Tuning a helical minibinder against a bacterial DNA repair methyltransferase

The starting design is a 64-residue minibinder that lays two helices across a patch of loops and neighbouring helix residues on its target, a bacterial methylated-DNA--protein-cysteine methyltransferase. All structures and outcomes here are computed, and none has been measured.

Target sequence: MLFYQKEMTTPLGPMLATADEERLIRLDYGSASEKGELHENHIHSFIDKSPELIEKETKLLQETERQLKEYFNRERYSFSLPYKFYGTSFQKNIWEALVMEVPYGETITYKGLAESAGNRKAVRAVGGAMNKNPFSIVVPCHRVVGQNGKMTGYGGGVDKKVYLLNLETTL

Starting binder sequence: SEREYLKRLTEYNKQQYEELQAQLKELKKSPSKNEREYRRTARRAARYERKYYKVKRAYEKTLQ

Here is the predicted structure of the unmutated complex.
């Protein structure tokens, strides 16, 4: 199958987006040289064993970039992009709960997210799901914090998490 | 500007609340089939209502 890739400039540095004709496949912090293999391996594991990746700006990738620009300009507060989750049932439940239950400008603890996804005892596994987030920012794992608001691990680094939380503040 | 941001966010939270209220009306038509989804949607609606008033108050402070 054909997959299309675009490196996007953001205030947090480059981000790499990969899509097919219909859906966003991945969105990660990093350049194409840093994250291209991650995106190809994801496609190989879940979608197509012989993918062809092309650097090309499609309507969907243009729309993804537009929504990211609006978000960073504080003009957008949720994303409207076609995507699909690949992973374990638990991972998908966690990502879905995060998108549905933790709105712009709010946070949730790891324990709270585990409860919201139906398994209050799986707190450590929530951390694993956050590490495997396929759509940085769009799936808002930056909104998941430790007890007392403690800033712990984030893909791309804690500095990005702090930036995004400050961006979403109302003060 | 901060005032413009707060105004937009106020209206966004209001719109989200109104959309969720419309969903609740639909779910109420078949309550035995939709009980869990109704409760979930109601909690989300209440959350956006609180966000609306909180941000609206912050916005109104910028007008004083």
């Amino acid at each position: 199958m054909l997959f299309y890739q675009k490196e996007m400039t953001t205030p947090l540095g480059p981000m790499l987006a990969t899509a097919d004709e219909e859906r966003l496949i991945r969105l990660d912090y990093g350049s194409a040289s840093e994250k291209g293999e991650l995106h190809e391996n994801h496609i190989h594991s879940f979608i197509d064993k012989s993918p062809e990746l092309i650097e090309k700006e499609t309507k969907l990738l243009q729309e993804t970039e537009r929504q990211l620009k609006e978000y960073f300009n504080r003009e957008r507060y949720s994303f409207s992009l076609p995507y699909k989750f690949y992973g374990t049932s638990f991972q998908k439940n966690i990502w879905e709960a995060l998108v549905m239950e933790v709105p712009y400008g709010e946070t949730i603890t790891y324990k709270g997210l585990a409860e919201s996804a139906g398994n209050r005892k799986a707190v450590r596994a929530v951390g694993g799901a956050m590490n495997k987030n396929p759509f940085s920012i769009v799936v808002p794992c930056h909104r998941v914090v430790g007890q007392n608001g403690k800033m712990t691990g984030y893909g791309g680094g804690v500095d990005k998490k702090v930036y995004l939380l400050n961006l979403e503040t109302t003060l | 500007s901060e005032r413009e941001y707060l105004k937009r966010l106020t209206e966004y939270n209001k719109q989200q609340y109104e959309e969720l209220q419309a969903q609740l009306k639909e779910l109420k038509k078949s309550p035995s089939k939709n009980e869990r989804e109704y409760r979930r949607t109601a909690r989300r609606a209440a959350r956006y209502e609180r966000k609306y008033y909180k941000v609206k108050r912050a916005y109104e402070k910028t007008l004083q």

On the binder's first helix, Y5, R8, L9 and Y12 gather around target Y77, with Y5 and L9 also meeting target Y104. Binder E2 pairs with target R74, and binder L6 rests on target T170. The second helix sets R44 against target M100 and brings R47, Y48 and K51 to the target loop carrying P103 and E106. Each candidate mutates the current lead, the best binder so far.

What does R47K do, given that this second-helix arginine lies against target P103 and forms a salt bridge with target E106?

Prediction: Computed binding goes down sharply, and the binder has no reliable placement. Lysine keeps the charge, so arginine's reach or broad head group may matter in this particular sequence.

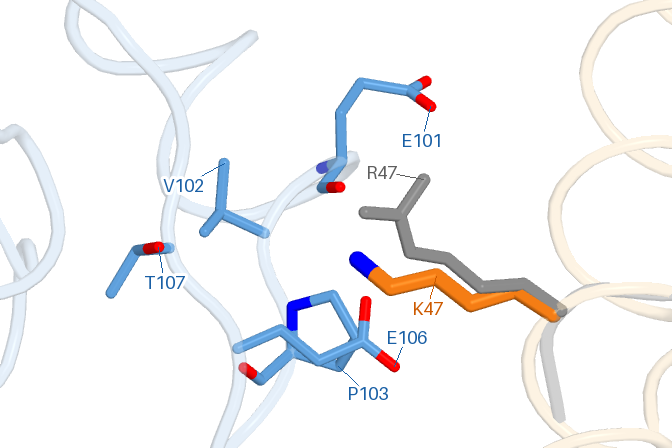
R47K overlaid on the lead's pose near target P103 and E106, with the old side chain gray, the new one orange and target residues blue. In every panel, a dashed line is a polar contact in that particular model; a bond that most other predictions lack is treated as absent in the text.

Binder Y5 touches target R74, Y77 and Y104, and hydrogen bonds to Y104 and the target backbone at T169. How does Y5L fare?

Prediction: The modelled interaction gets much weaker, leaving the pose uncertain. Leucine is hydrophobic but lacks the ring and hydroxyl that probably let tyrosine tie these target loops together.

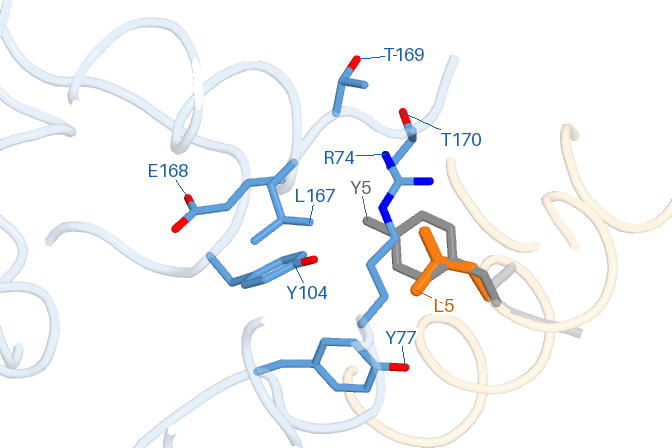
Y5L overlaid on the lead's pose among target R74, Y77, Y104 and T169.

What happens when E2M replaces the glutamate that forms a salt bridge with target R74?

Prediction: The mutation is predicted to be tolerated, with no clear gain, so it is not kept. Methionine only grazes target R74, T170 and L171, suggesting that the salt bridge is dispensable.

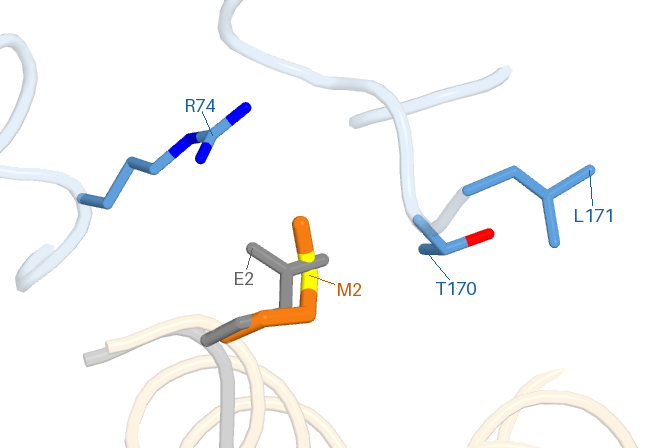
E2M beside target R74, T170 and L171.

What about Y5P with R40E, changing the tyrosine beside target Y77 and Y104 and a second-helix arginine that just brushes target E101?

Prediction: Predicted affinity is far lower, and no dependable pose emerges. Proline removes the aromatic ring and may disturb the helix, while glutamate could repel target E101. Their effects cannot be separated here.

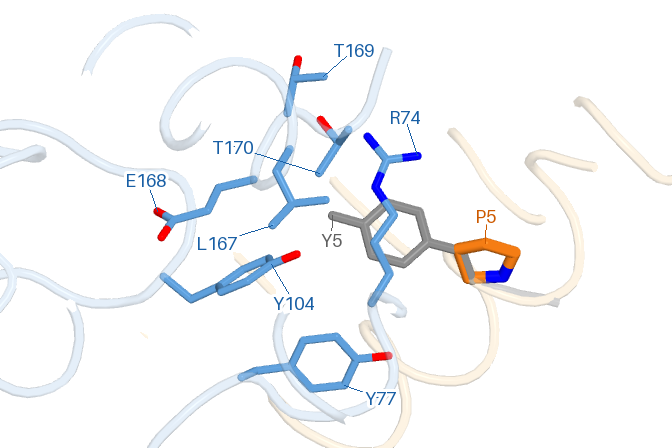
Y5P overlaid on the lead's pose near target R74, Y77 and Y104.

Binder R8 leans on target Y77, while binder K51 touches target P103, pairs with E106 and hydrogen bonds to the Y104 backbone. What follows from R8H with K51M?

Prediction: The pair is predicted to be very damaging. Without a trustworthy pose, the cause could be histidine's shorter reach, the loss of lysine's polar contacts, or both.

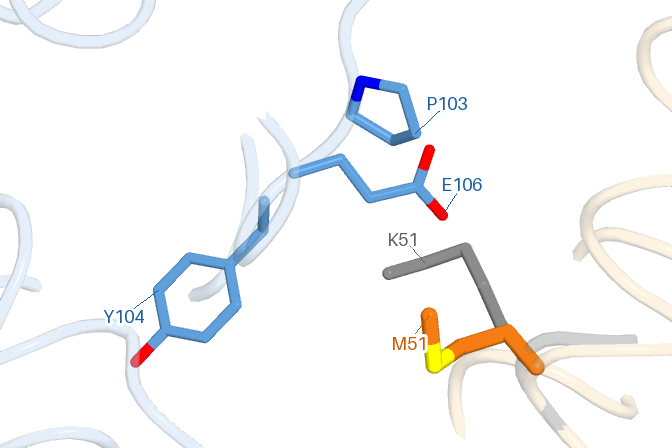
K51M overlaid on the lead's pose beside target P103, Y104 and E106.

How does Y5P do alongside R40I, again replacing the tyrosine at target Y77 and Y104 but putting an uncharged residue near target E101?

Prediction: Computed binding falls steeply. Binder P5 reaches only target R74, I40 makes no lasting contact, and binder K51 loses touch with target P103. The proline shared by both Y5P candidates is the likelier cause, though it is never tested alone.

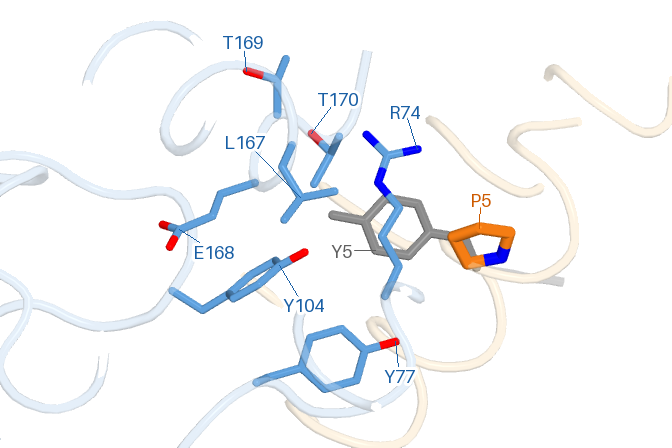
Y5P with target R74, Y77, Y104 and T169.

Both Y5 and Y12 of the binder meet target Y77, and Y12 also hydrogen bonds to target S78. What is the effect of Y5I with Y12T?

Prediction: The modelled interaction is far weaker, and the binder's position is unresolved. These smaller, beta-branched residues probably cannot cover target Y77 as the rings do, though neither can be blamed individually.

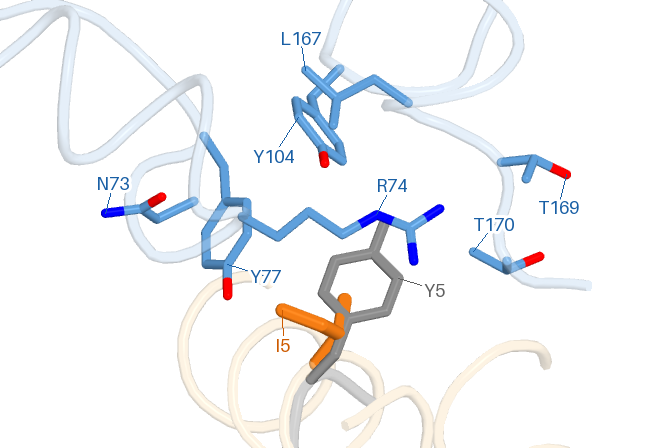
Y5I overlaid on the lead's pose among target R74, Y77 and Y104.

What if R8N alone replaces the arginine lying against target Y77?

Prediction: Predicted affinity drops a long way, with no credible pose. A long arginine can stretch across an aromatic face, which asparagine, and perhaps histidine earlier, may be too short to do.

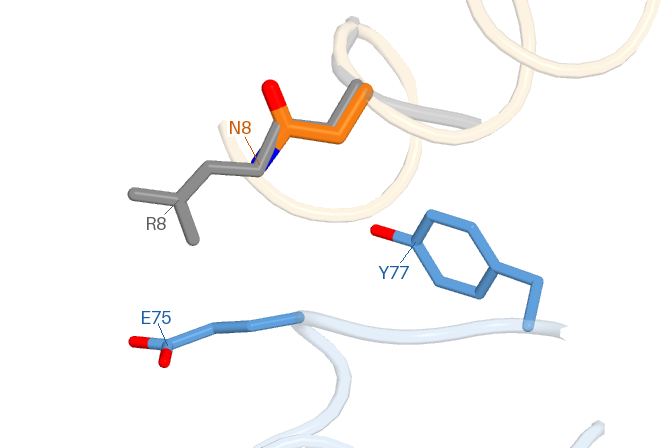
R8N overlaid on the lead's pose near target E75 and Y77.

How does K51L fare, exchanging the lysine that touches target P103 and bonds to target E106 and the Y104 backbone for a hydrophobic residue?

Prediction: Computed binding goes up, and this candidate becomes the current lead. Leucine gives up the polar bonds but stays against target P103 and E106. Elsewhere, binder R43 gains a salt bridge to target E101, and binder V55 meets target T170. The proline ring and the glutamate's carbon stem seem to suit a compact nonpolar partner.

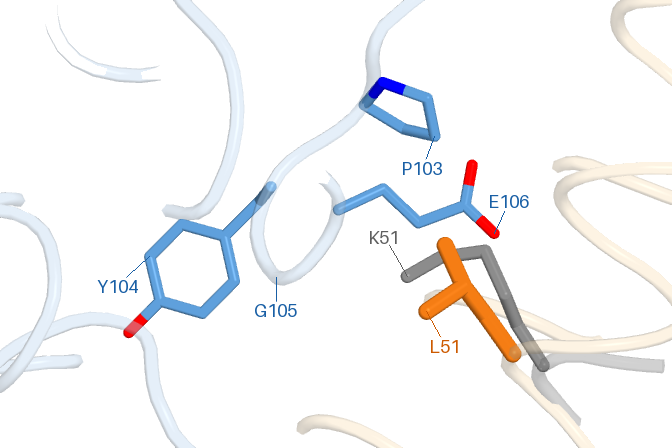
K51L against target P103, Y104, G105 and E106.

Binder R47 now lies against target E101 and P103, hydrogen bonds to the E101 backbone and pairs with target E106. What does R47P do?

Prediction: It is predicted to be severely damaging, and the binder cannot be placed reliably. Proline offers none of arginine's polar bonds and probably kinks the second helix.

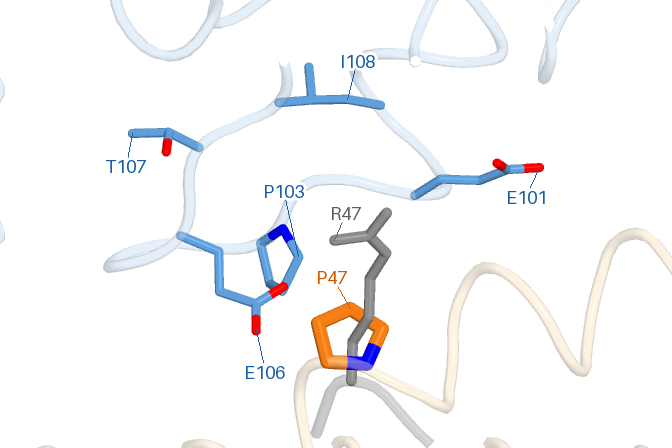
R47P overlaid on the lead's pose near target E101, P103 and E106.

What comes of L51N, which puts a polar amide where leucine meets target P103 and E106?

Prediction: The modelled interaction gets weaker. The binder shifts, and asparagine contacts target E106 but no longer P103, consistent with a preference for nonpolar surface against the proline.

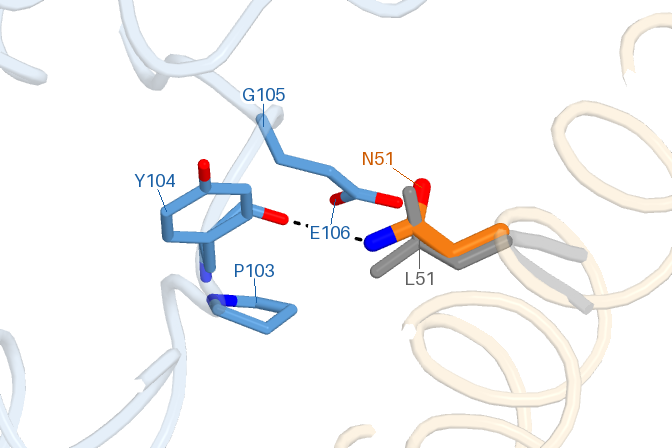
L51N beside target P103, Y104, G105 and E106.

With L51 in place, what does R47K do to a binder whose arginine engages target E101, P103 and E106?

Prediction: Predicted affinity is higher, so the current lead now carries K47 and L51. Lysine keeps the hydrogen bond to the target E101 backbone and forms its salt bridge with E101 instead of E106, while binder R43 loses its own bridge to E101. The same mutation was strongly unfavorable beside K51. Position 51, one helical turn away, may determine whether lysine can settle against E101.

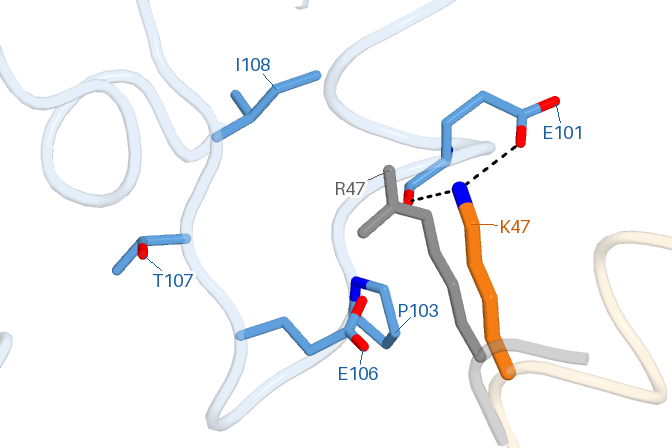
R47K with target E101, P103 and E106.

What happens when L51A trims the side chain resting on target P103 and E106 to a methyl group?

Prediction: Computed binding goes down. Alanine only skims target E106, and although binder K47 picks up contact with target P103, that does not compensate. Position 51 appears to need bulk as well as nonpolar character.

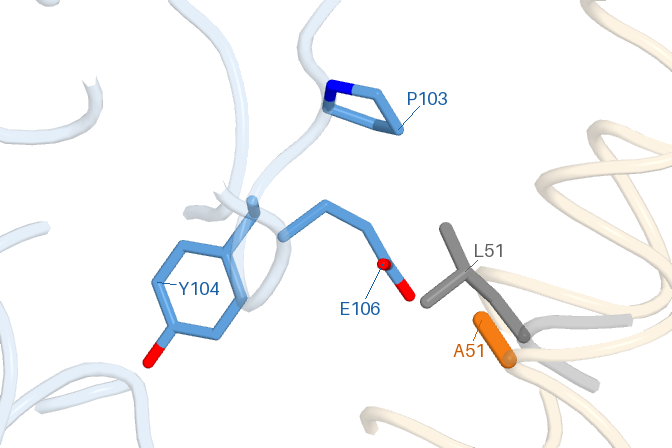
L51A near target P103, Y104 and E106.

How does the binder respond to E2R, a charge reversal at its salt bridge with target R74?

Prediction: The modelled interaction weakens greatly, and no convincing pose remains. Since neutral methionine was tolerated here earlier, repulsion from target R74 is a likelier explanation than the missing bridge.

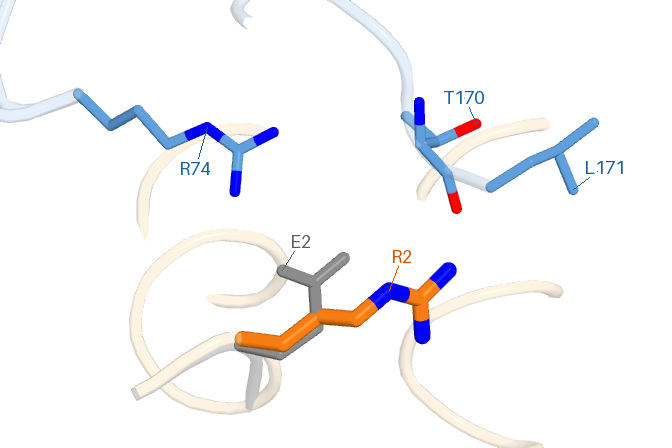
E2R overlaid on the lead's pose near target R74, T170 and L171.

Binder E37, on the second helix, has no persistent contact with the target, while binder L51 sits on target P103 and E106. What do E37L and L51I do together?

Prediction: The pair is predicted to be advantageous, and both mutations enter the current lead. Binder L37 stays clear of the target, and I51 keeps leucine's partners. Binder K54 gains a salt bridge to target E106, while binder V55 leaves target T170. Isoleucine's shape may adjust how the helix sits, but this candidate alone cannot assign the credit.

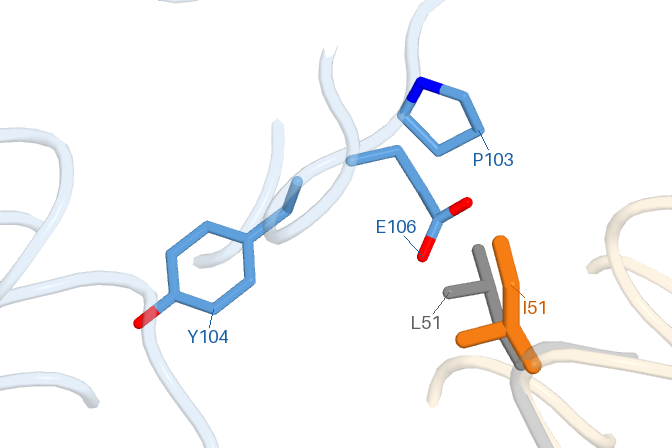
L51I against target P103, Y104 and E106.

What about L6F with L9R, altering the leucine on target T170 and the leucine against target Y77 and Y104?

Prediction: Predicted affinity is much lower, with no well-defined pose. Arginine may bury a charge in an aromatic patch, or phenylalanine may crowd target T170.

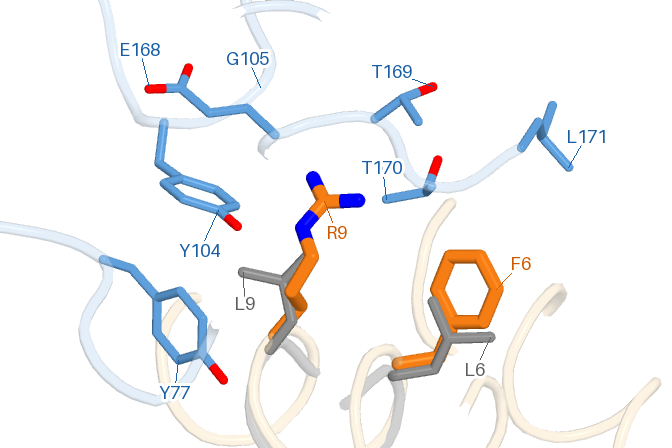
L9R and L6F overlaid on the lead's pose near target Y77, Y104 and T170.

What if I51L puts leucine back against target P103 and E106 while binder L37 stays?

Prediction: Computed binding declines, so isoleucine remains. Leucine touches the same residues, but the bridge from binder K54 to target E106 disappears. This isolates a benefit of isoleucine, whose branch near the backbone may help position that bridge. Whether L37 contributes anything remains unknown.

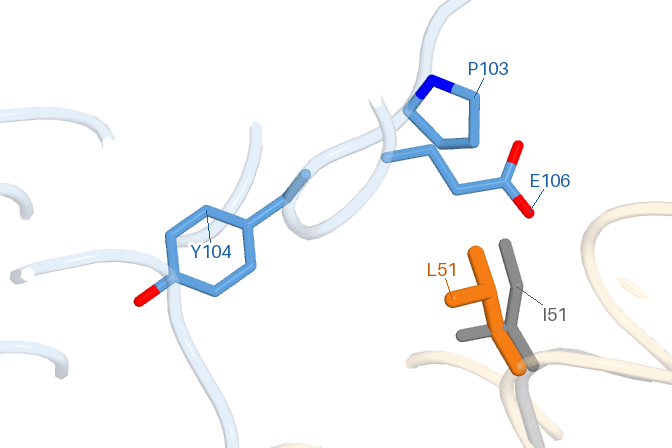
I51L against target P103, Y104 and E106.

Binder L9 contacts target Y77 and Y104, and binder Y12 contacts target Y77 and S78. How does L9Y with Y12V fare?

Prediction: The combination is predicted to be highly damaging. Binder Y9 keeps leucine's partners, reaches target T170 and hydrogen bonds to the target Y104 backbone. Binder V12 still touches Y77 but loses the bond to target S78, and binder K47 loses its bridge to target E101. Those losses, or strain from the larger residue at position 9, may outweigh the added contacts.

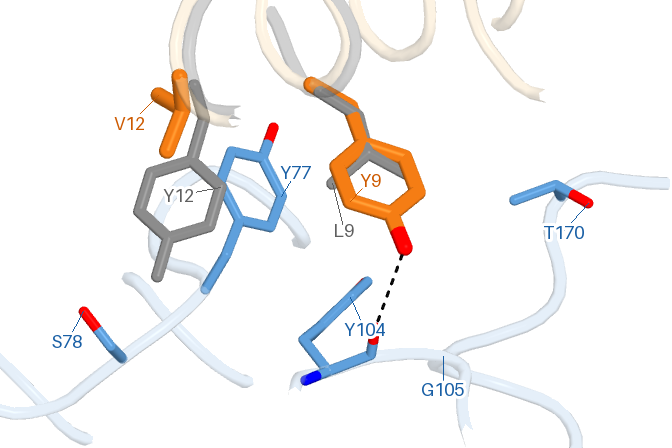
L9Y and Y12V with target Y77, S78, Y104 and T170.

What results from Y5L with R8L, replacing the tyrosine among target R74, Y77 and Y104 and the arginine along Y77?

Prediction: The modelled interaction becomes far weaker, and the binder's placement is uncertain. Y5L alone was already very costly in the starting design, so R8L's share is unclear. Hydrophobicity by itself seems insufficient here.

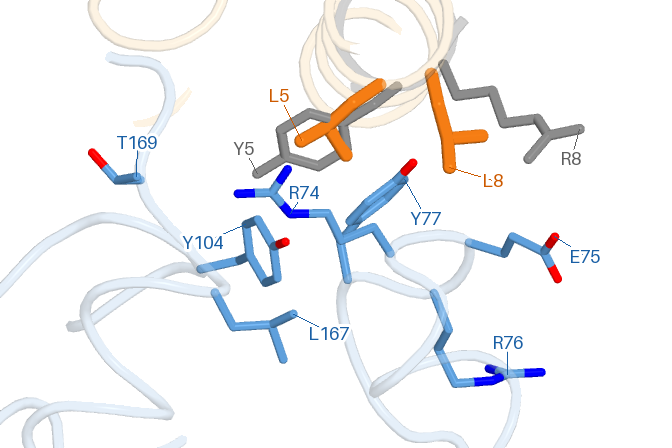
Y5L and R8L overlaid on the lead's pose near target R74, Y77 and Y104.

The best design overall carries E37L, R47K and K51I relative to the start. Its predicted affinity is far higher, and its interface is modelled with confidence.

Final binder sequence: SEREYLKRLTEYNKQQYEELQAQLKELKKSPSKNERLYRRTARRAAKYERIYYKVKRAYEKTLQ

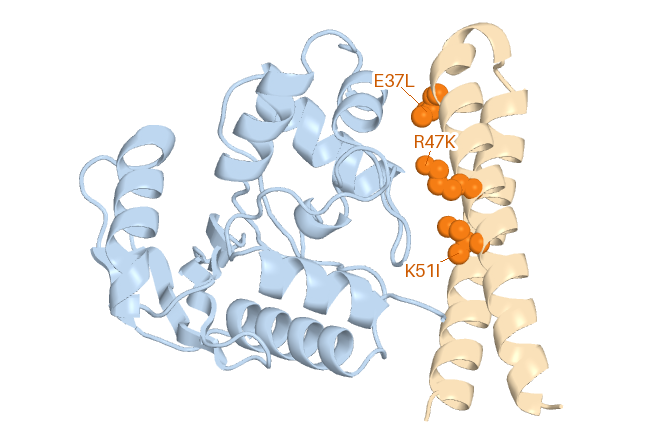
The whole final complex, with the target pale blue, the binder pale orange and the side chains changed by E37L, R47K and K51I as orange spheres.

What does this target want from a binder? Around target Y77 and Y104, the predictions favor keeping the first helix's original face: a tyrosine at position 5 for ring contacts and hydrogen bonds, and a long arginine at 8. They also favor retaining binder L6, L9 and Y12, although these were changed only in pairs. Position 2 accepts glutamate or neutral methionine opposite target R74.

On the second helix, the predictions favor a branched hydrophobic residue at 51 against target P103 and E106, with isoleucine ahead of leucine. Positive side chains surround it: binder K47 pairs with target E101, and binder R50 and K54 with target E106. Lysine is preferred at 47 only once position 51 is hydrophobic. Binder R44, against target M100 and E101, and binder Y48, against target P103, complete the interface but were never varied.

The predictions argue against proline in these helices, aliphatic replacements for binder Y5, a short side chain at 8, a positive charge at 2, and a tiny or polar residue at 51.